Interviewer: A lysine near the middle of this site draws the eye: a long, positively charged side chain on a helix, with small alanines and more lysines nearby. The target is a bacterial protein, the rubrerythrin diiron-binding domain-containing protein, and the binder is a nanobody. Here are the two chains.

Target sequence: MHISKEDMKILLKSQQGELDVVLMYKALADVVKDKEDRETFKKLAAEEGHHAAVFHKLTQVNLKPKKKLAIIMPMLYKILGKKRLYPKIAEGEYKAGQNYGPVAEKFPEIESVKNDEIRHGDMVKGLL

Starting nanobody, the first parent sequence: EVQLVESGGGLVQAGGSLRLSCVASGITLSDAVMAWYRQPPGNERDWVATIYLTYTFYADSVKGRFTVSRDNAKNTLYLQMNSLEPEDTATYYCWDILDNIWGQGTLVTVSS

In silico complex, binder last:
């Protein structure tokens, strides 16, 4: 399948974001006090890992996660608490879904990923 | 040194079963986000399954027939393949997604 330069740019950025968020959710799961929150973040890490694999199928490019979110977000949890942090995480998930729109129209496997990002935002907000 | 080594491939008749193994060294599979991929002859690698902790995901084409699992004590990932079809013929790879480490693959041939 031939993928346009514009679509490849979106797919690669999305793949990188999914990988970074896997590390973020793993790190959050290690520090949150509530059991329900911990289990939810473990599940989110697993689902984002699956999303990274879906993007990789299309890009065929091997990327590695960046550690910034995994370092910063646990610190913000301890400083701000869940009431202030989780809405910001949820908005990040909704924005990711919006960003996937153009490629989801062209690549059916991304439609499921896009819908999952909305559900992920709702899952995080649901912990409040 | 980090290595993933697949085994268990072979020739099987349609409707049969096989269990693939992926033995890891240099990493701990219990904390890894792992996938199985397959590459049919003359085609690109295609996603089969993903596992992290107790969470598993499957491609529609294999759902209900394939099961991914992990034995943490043996540091080994498994793919149980049941009700095999000729279109399942491929080289199967395990992949550590976050560390970007691939195994060398194991060939599965499903004859009709």
């Amino acid at each position: 399948m031939h993928i346009s330069k514009e679509d490849m740019k979106i797919l690669l950025k999305s793949q990188q974001g999914e990988l970074d968020v896997v590390l973020m959710y793993k790190a959050l799961a290690d520090v949150v006090k509530d059991k329900e929150d911990r289990e939810t973040f473990k599940k989110l890490a697993a689902e984002e890992g699956h999303h990274a694999a879906v993007f990789h199928k299309l890009t065929q490019v091997n990327l590695k996660p960046k550690k910034k979110l995994a370092i910063i977000m646990p610190m913000l949890y301890k400083i701000l608490g869940k009431k202030r942090l989780y809405p910001k995480i949820a908005e990040g998930e909704y924005k990711a879904g919006q960003n996937y729109g153009p490629v989801a129209e062209k690549f059916p496997e991304i439609e499921s990923v896009k819908n999952d990002e909305i559900r992920h935002g709702d899952m995080v907000k649901g912990l409040l | 040194e980090v290595q993933l080594v697949e085994s268990g491939g072979g020739l099987v008749q349609a409707g049969g079963s096989l269990r693939l193994s992926c033995v890891a060294s240099g990493i701990t599979l219990s904390d890894a986000v792992m996938a199985w991929y397959r590459q049919p002859p003359g085609n690109e690698r295609d996603w089969v399954a993903t596992i992290y902790l107790t969470y598993t995901f499957y491609a529609d084409s294999v759902k209900g027939r394939f099961t991914v699992s992990r034995d943490n004590a043996k540091n080994t990932l498994y793919l149980q393949m049941n009700s095999l079809e000729p279109e399942d013929t491929a080289t199967y790879y395990c992949w550590d997604i976050l560390d970007n480490i691939w195994g060398q693959g194991t060939l599965v041939t499903v004859s009709s």

Designer: Counting straight along each chain, not by an antibody scheme, that lysine is the target's Lys26. In the starting model the binder's Asp31 forms a salt bridge with it, and Tyr52 hydrogen-bonds to it. All structures and binding outcomes here are computed, not measured; they are plausible, but remain predictions.

Interviewer: Start in CDR2. Which direction does binding move with lysine in place of Tyr55?

Designer: Tyr55 hydrogen-bonds to the backbone of the target's Glu39 and lies against Lys42, Lys43 and Ala46. The predicted direction is downward, by a large margin, so the parent sequence stays. The model finds no reliable placement for the mutant, so there are no new contacts to read. Probably a positive charge is unwelcome beside two target lysines.

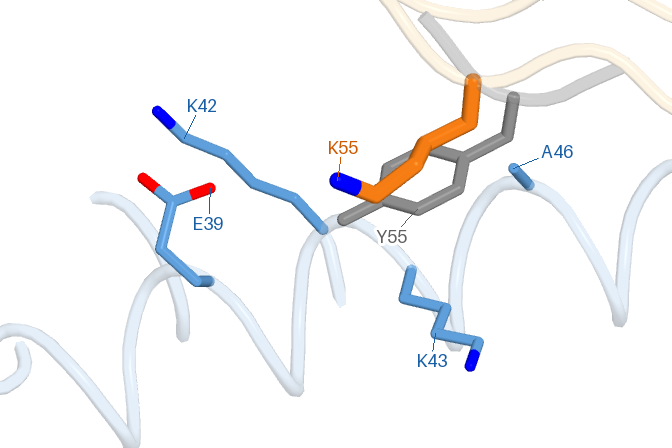
Lysine in place of Tyr55, with the old side chain gray, the new one orange and the target's Glu39, Lys42, Lys43 and Ala46 blue. Throughout, dashed lines are the polar contacts of just the one model drawn; the discussion ignores those that don't recur across predictions.

Interviewer: Now CDR3. Predict how phenylalanine in place of Leu98 shifts affinity.

Designer: Leu98 nestles among the target's Val22, Leu23, Lys26 and Pro65. Affinity likely drops, and steeply; the parent sequence is kept. Again no dependable pose emerges. The larger aromatic ring may simply not fit where leucine does.

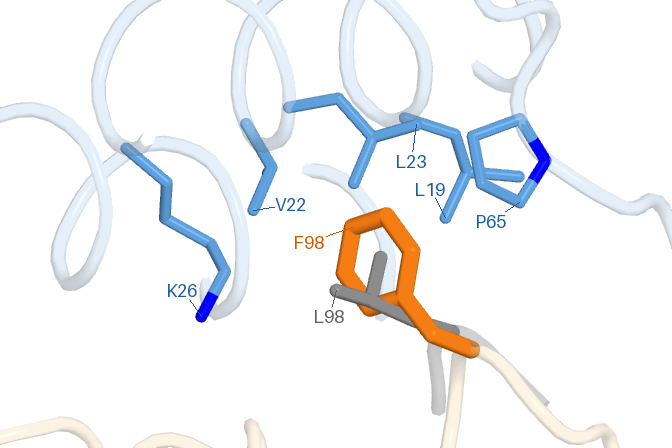
Phenylalanine in place of Leu98, laid onto the parent's pose near the target's Leu19, Val22, Leu23, Lys26 and Pro65.

Interviewer: Next, three edits together: glutamate in place of Tyr52, glycine in place of Phe57 and isoleucine in place of Leu98. Is that mutant a stronger binder than the parent sequence?

Designer: Tyr52 bonds to the target's Lys26 and covers Ala45 and Ala46, Phe57 covers Ala46, Glu47 and His50, and Leu98 sits as before. The prediction says no, much weaker, so nothing carries over. The mutant's interface can't be modelled with confidence. Glycine gives up all of Phe57's side-chain cover, which may hurt, but the three effects can't be separated.

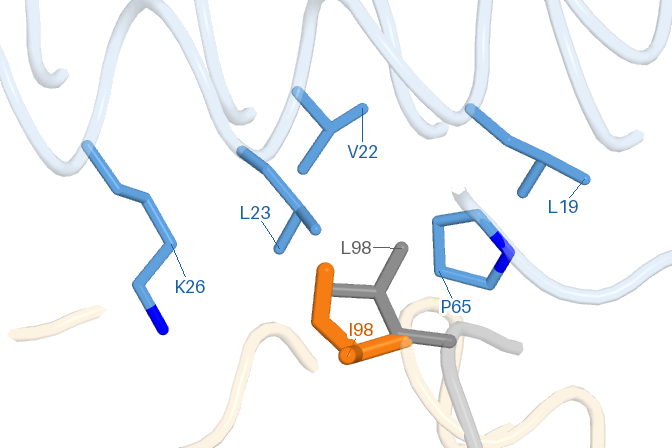
Isoleucine in place of Leu98, shown with the target's Leu19, Val22, Leu23, Lys26 and Pro65.

Interviewer: Take Tyr52 alone, then. With lysine in its place, would the complex be more or less stable?

Designer: The residue at stake is the one that bonds to the target's Lys26 and rests on the two alanines. The complex is expected to be far less stable, and the parent sequence stands. No trustworthy contacts replace the old ones. Like charges are the likely problem, lysine facing lysine.

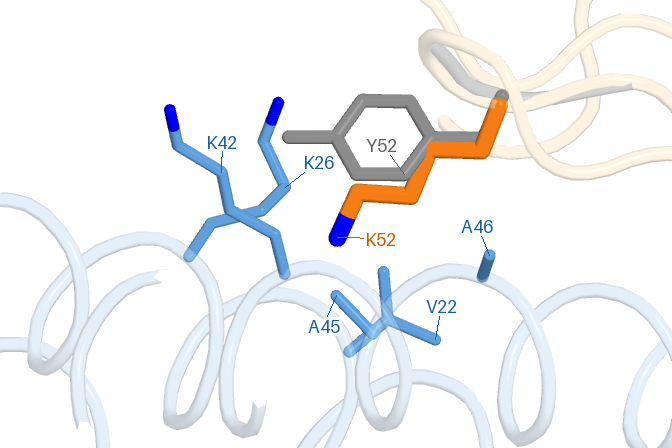
Lysine in place of Tyr52, laid onto the parent's pose beside the target's Val22, Lys26, Lys42, Ala45 and Ala46.

Interviewer: Back to CDR3. Would ordering arginine in place of Trp95 give me a better binder than I have now?

Designer: Trp95 rests against the target's His56. Yes, a better binder by prediction, so Arg95 is carried forward into a new parent sequence. Arg95 still meets His56, while Tyr37 loses its hydrogen bond to the backbone of Ala53 and Thr50 its contact with His50. Those contacts don't explain the gain.

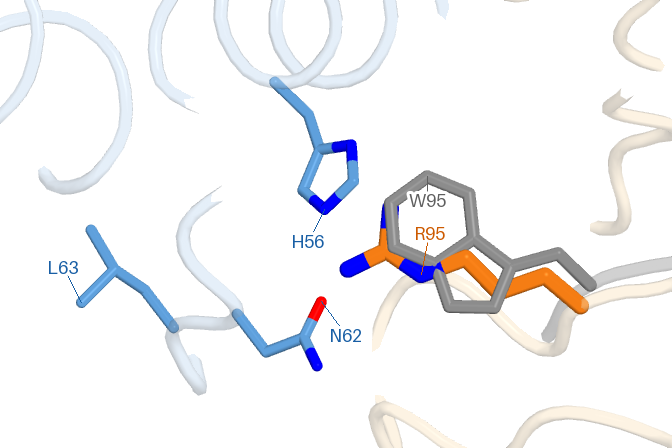
Arginine in place of Trp95, near the target's His56, Asn62 and Leu63.

Interviewer: On that parent, which direction does binding move with alanine in place of Val33, valine in place of Leu53 and histidine in place of Arg95?

Designer: Val33, in CDR1, only grazes the target's Val22 and Gly49; Leu53 covers Lys42, and Arg95 meets His56. Sharply downward, the prediction says, and the parent sequence is unchanged. The model offers no firm pose. All three new side chains are smaller, so lost cover is a possible cause, but no single edit can be blamed.

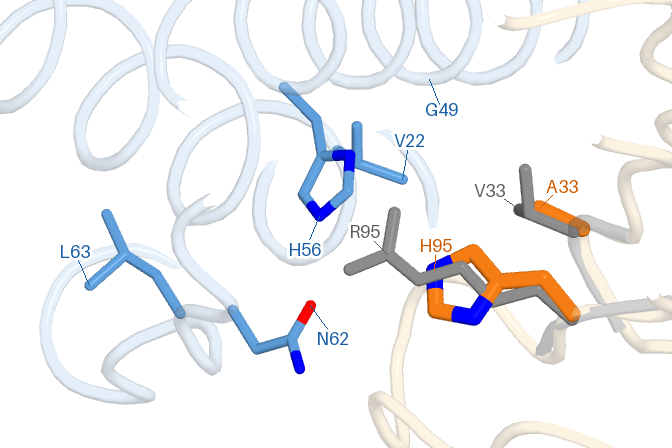
Histidine in place of Arg95 and alanine in place of Val33, laid onto the parent's pose with the target's Val22, Gly49, His56, Asn62 and Leu63.

Interviewer: Try phenylalanine in place of Leu98 again, now beside Arg95. Where does affinity for the target go?

Designer: In this parent Leu98 touches the target's Val22, Lys26 and Pro65. Affinity likely falls a long way, and the parent sequence holds. The new ring has no settled position in the model. Its size remains the simplest suspect, since the change at position 95 doesn't rescue it.

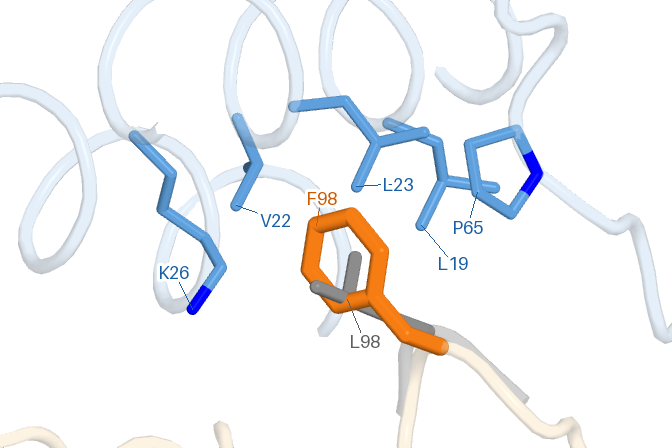
Phenylalanine in place of Leu98 in the Arg95 parent, laid onto its pose with the target's Leu19, Val22, Leu23, Lys26 and Pro65.

Interviewer: Another triple: phenylalanine in place of Tyr52, lysine in place of Tyr55 and serine in place of Arg95. Stronger than the parent sequence?

Designer: Tyr52 still bonds to the target's Lys26 and covers Ala45 and Ala46; Tyr55 now lies on Lys43 and Ala46, and Arg95 on His56. No, it is predicted to be much weaker, and none of the edits is kept. The new contacts are too uncertain to describe. Lysine at 55 also fared badly alone in the first parent, so its charge is a fair suspect, though unproven here.

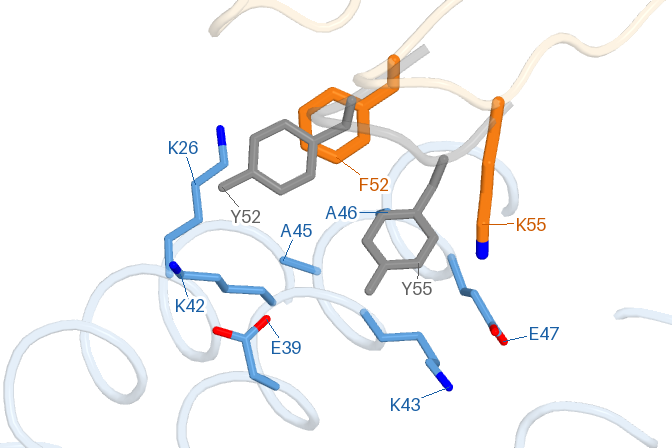
Phenylalanine in place of Tyr52 and lysine in place of Tyr55, with the target's Lys26, Glu39, Lys42, Lys43, Ala45, Ala46 and Glu47.

Interviewer: What about tryptophan in place of Ile97: a more stable complex, or a less stable one?

Designer: Ile97, in CDR3, lightly touches the target's Leu19, Gly49, Ala53 and Leu63. Much less stable, according to the model, so isoleucine stays in the parent sequence. No clear arrangement appears for the tryptophan. It is far bulkier than isoleucine, and there may be no room for it.

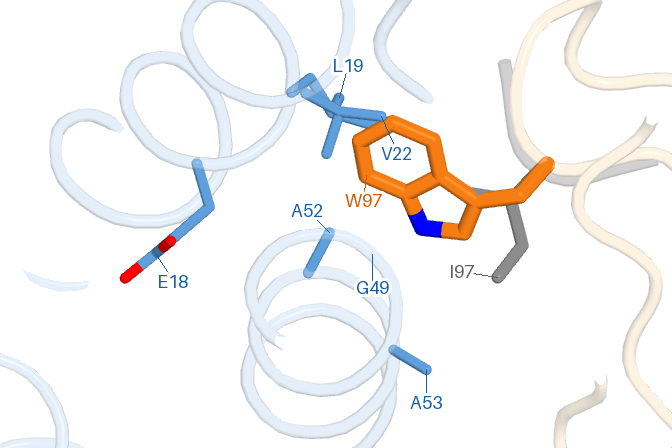
Tryptophan in place of Ile97, laid onto the parent's pose near the target's Glu18, Leu19, Val22, Gly49, Ala52 and Ala53.

Interviewer: Suppose I order asparagine in place of Phe57, tyrosine in place of Arg95 and alanine in place of Leu98. Is that a better binder?

Designer: Phe57 covers the target's Ala46, Glu47 and His50, Arg95 meets His56, and Leu98 touches Val22, Lys26 and Pro65. It is predicted to be a far worse binder, and the parent sequence remains. The interface has no credible model. Asparagine is more polar and alanine smaller, so greasy cover may be lost, but the edits came together.

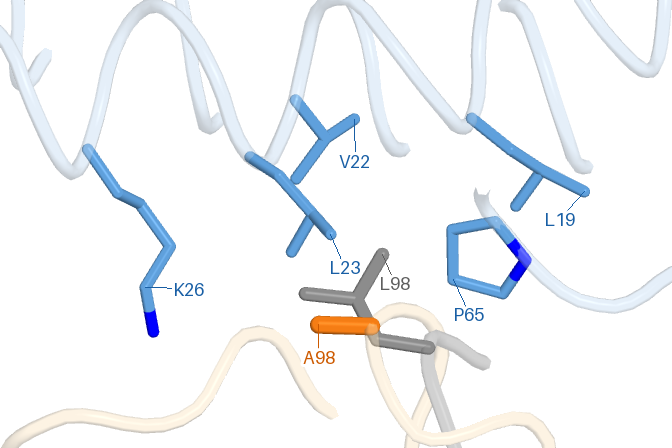
Alanine in place of Leu98, near the target's Leu19, Val22, Leu23, Lys26 and Pro65.

Interviewer: Which way does binding move with serine in place of Asn100?

Designer: Asn100 lies against the target's Asn62 and Lys64. Downward, in the prediction, though not drastically; the parent sequence stays. Ser100 keeps Asn62 but misses Lys64, perhaps because it is shorter. Elsewhere Tyr37 gains a hydrogen bond to His56 and Ile97 a contact with Gly49, while Tyr52 loses its bond to Lys26 and Leu98 its contact there.

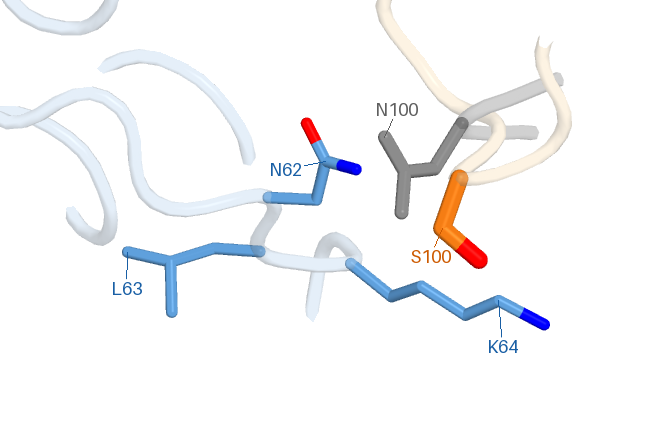
Serine in place of Asn100, beside the target's Asn62, Leu63 and Lys64.

Interviewer: And alanine in place of Phe57, on its own? Does affinity rise or drop?

Designer: Phe57 spans the target's Ala46, Glu47 and His50. Affinity likely drops, clearly but not drastically, so phenylalanine stays in the parent sequence. Ala57 reaches only His50, and Thr50 picks up a contact with that histidine. The smaller side chain probably covers too little.

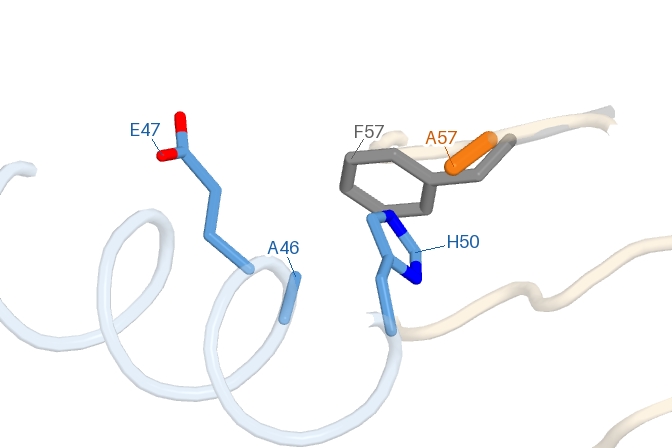
Alanine in place of Phe57, with the target's Ala46, Glu47 and His50.

Interviewer: Now alanine in place of Leu53, glutamate in place of Tyr55 and proline in place of Asp99. Is this mutant the stronger binder?

Designer: Leu53 covers the target's Lys42, Tyr55 touches Lys43 and Ala46, and Asp99 just reaches Lys64. No, much weaker by prediction; the parent sequence is retained. The model can't place the new side chains securely. Glutamate's charge should suit the lysines, so the trouble may lie in the smaller alanine or the rigid proline, but nothing here isolates it.

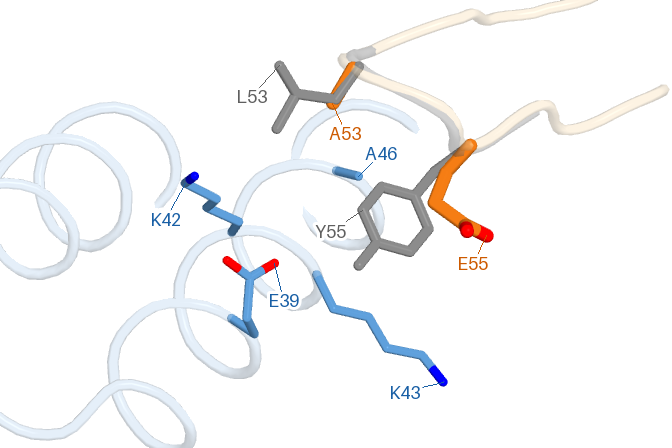
Glutamate in place of Tyr55 and alanine in place of Leu53, laid onto the parent's pose by the target's Glu39, Lys42, Lys43 and Ala46.

Interviewer: If phenylalanine replaces Tyr52, histidine replaces Tyr55 and leucine replaces Phe57, is the complex more or less stable?

Designer: Tyr52 bonds to the target's Lys26 and covers Ala45 and Ala46, Tyr55 touches Lys43 and Ala46, and Phe57 covers Ala46, Glu47 and His50. Far more stable, the model predicts, so all three edits join Arg95 in a new parent sequence. Phe52 covers Lys26, Lys42 and both alanines; His55 hydrogen-bonds to Glu39 and touches Lys42 and Lys43; Leu57 keeps Glu47 and His50. Arg95 gains a hydrogen bond to His56, though Asp31 loses its salt bridge with Lys26. The new polar partner at Glu39 may help, but the credit can't be divided.

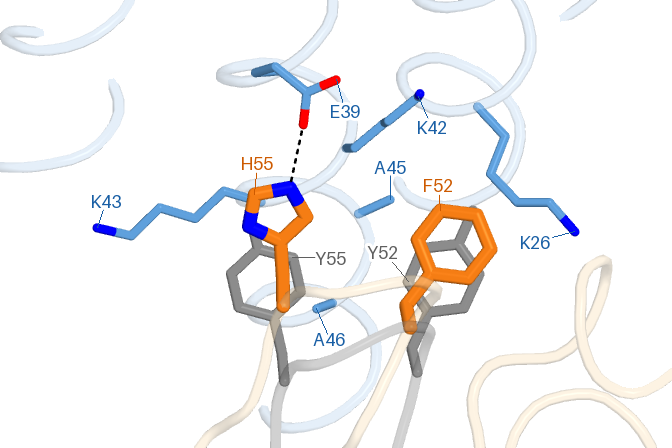
Phenylalanine in place of Tyr52 and histidine in place of Tyr55, among the target's Lys26, Glu39, Lys42, Lys43, Ala45 and Ala46.

Interviewer: On this parent, would I get a better binder by ordering phenylalanine in place of Val33, threonine in place of Leu57 and glycine in place of Asn100?

Designer: Val33 brushes the target's Val22, Ala45, Ala46 and Gly49, Leu57 covers Glu47 and His50, and Asn100 hydrogen-bonds to Asn62. A much worse binder is the prediction, and the parent sequence stays. No new contacts can be trusted. Glycine has no side chain to replace asparagine's bond, but that is only one of three possible causes.

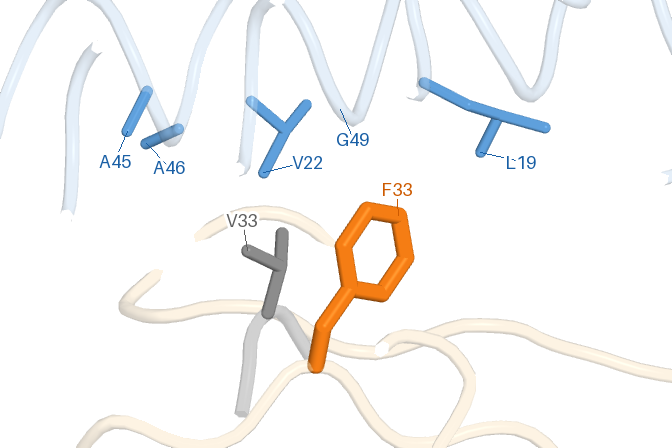
Phenylalanine in place of Val33, near the target's Leu19, Val22, Ala45, Ala46 and Gly49.

Interviewer: Which direction does binding move with phenylalanine in place of Leu57?

Designer: Leu57 rests on the target's Glu47 and His50. Steeply downward, by prediction, so leucine stays. The pose is unreliable, and the contacts don't explain the result: phenylalanine was modelled well here in the earlier parent. Its size may clash with the newer CDR2 neighbors.

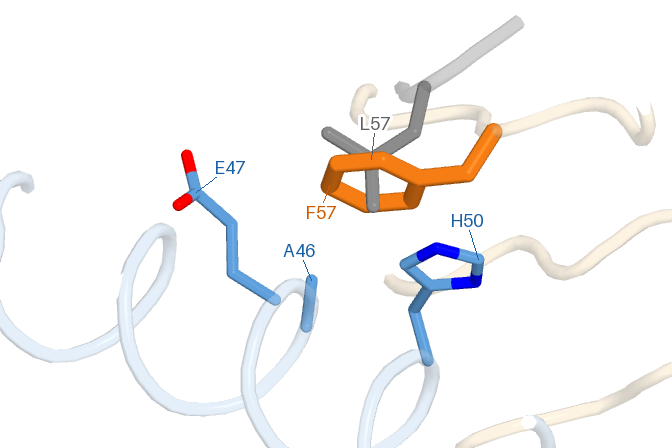
Phenylalanine in place of Leu57, with the target's Ala46, Glu47 and His50.

Interviewer: So which sequence stands as the overall best?

Designer: The parent sequence with Phe52, His55, Leu57 and Arg95, predicted to bind far better than the starting nanobody.

Best design: EVQLVESGGGLVQAGGSLRLSCVASGITLSDAVMAWYRQPPGNERDWVATIFLTHTLYADSVKGRFTVSRDNAKNTLYLQMNSLEPEDTATYYCRDILDNIWGQGTLVTVSS

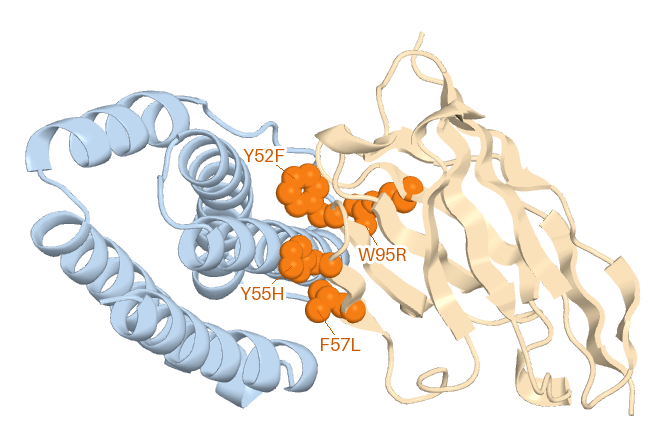
The whole complex, target pale blue and binder pale orange, with the side chains that differ from the start as orange spheres.

Interviewer: What does this target want from a binder?

Designer: The predictions favor an aromatic at 52, over Lys26 and the alanines, and a polar, uncharged-to-weakly-basic histidine at 55, near Glu39. Lysine fails alone at either position, so avoid adding its charge beside the target's lysines. At 57, keep a greasy side chain: alanine is too small, and leucine beats phenylalanine once Phe52 and His55 are present. In CDR3, keep Leu98 and Ile97; phenylalanine at 98 and tryptophan at 97 are both predicted to cost a great deal. Arginine at 95 is favored over tryptophan beside His56, and asparagine at 100 over serine beside Asn62. Leu53 and Val33 look worth keeping, but their replacements were only tried in company, so that advice is tentative.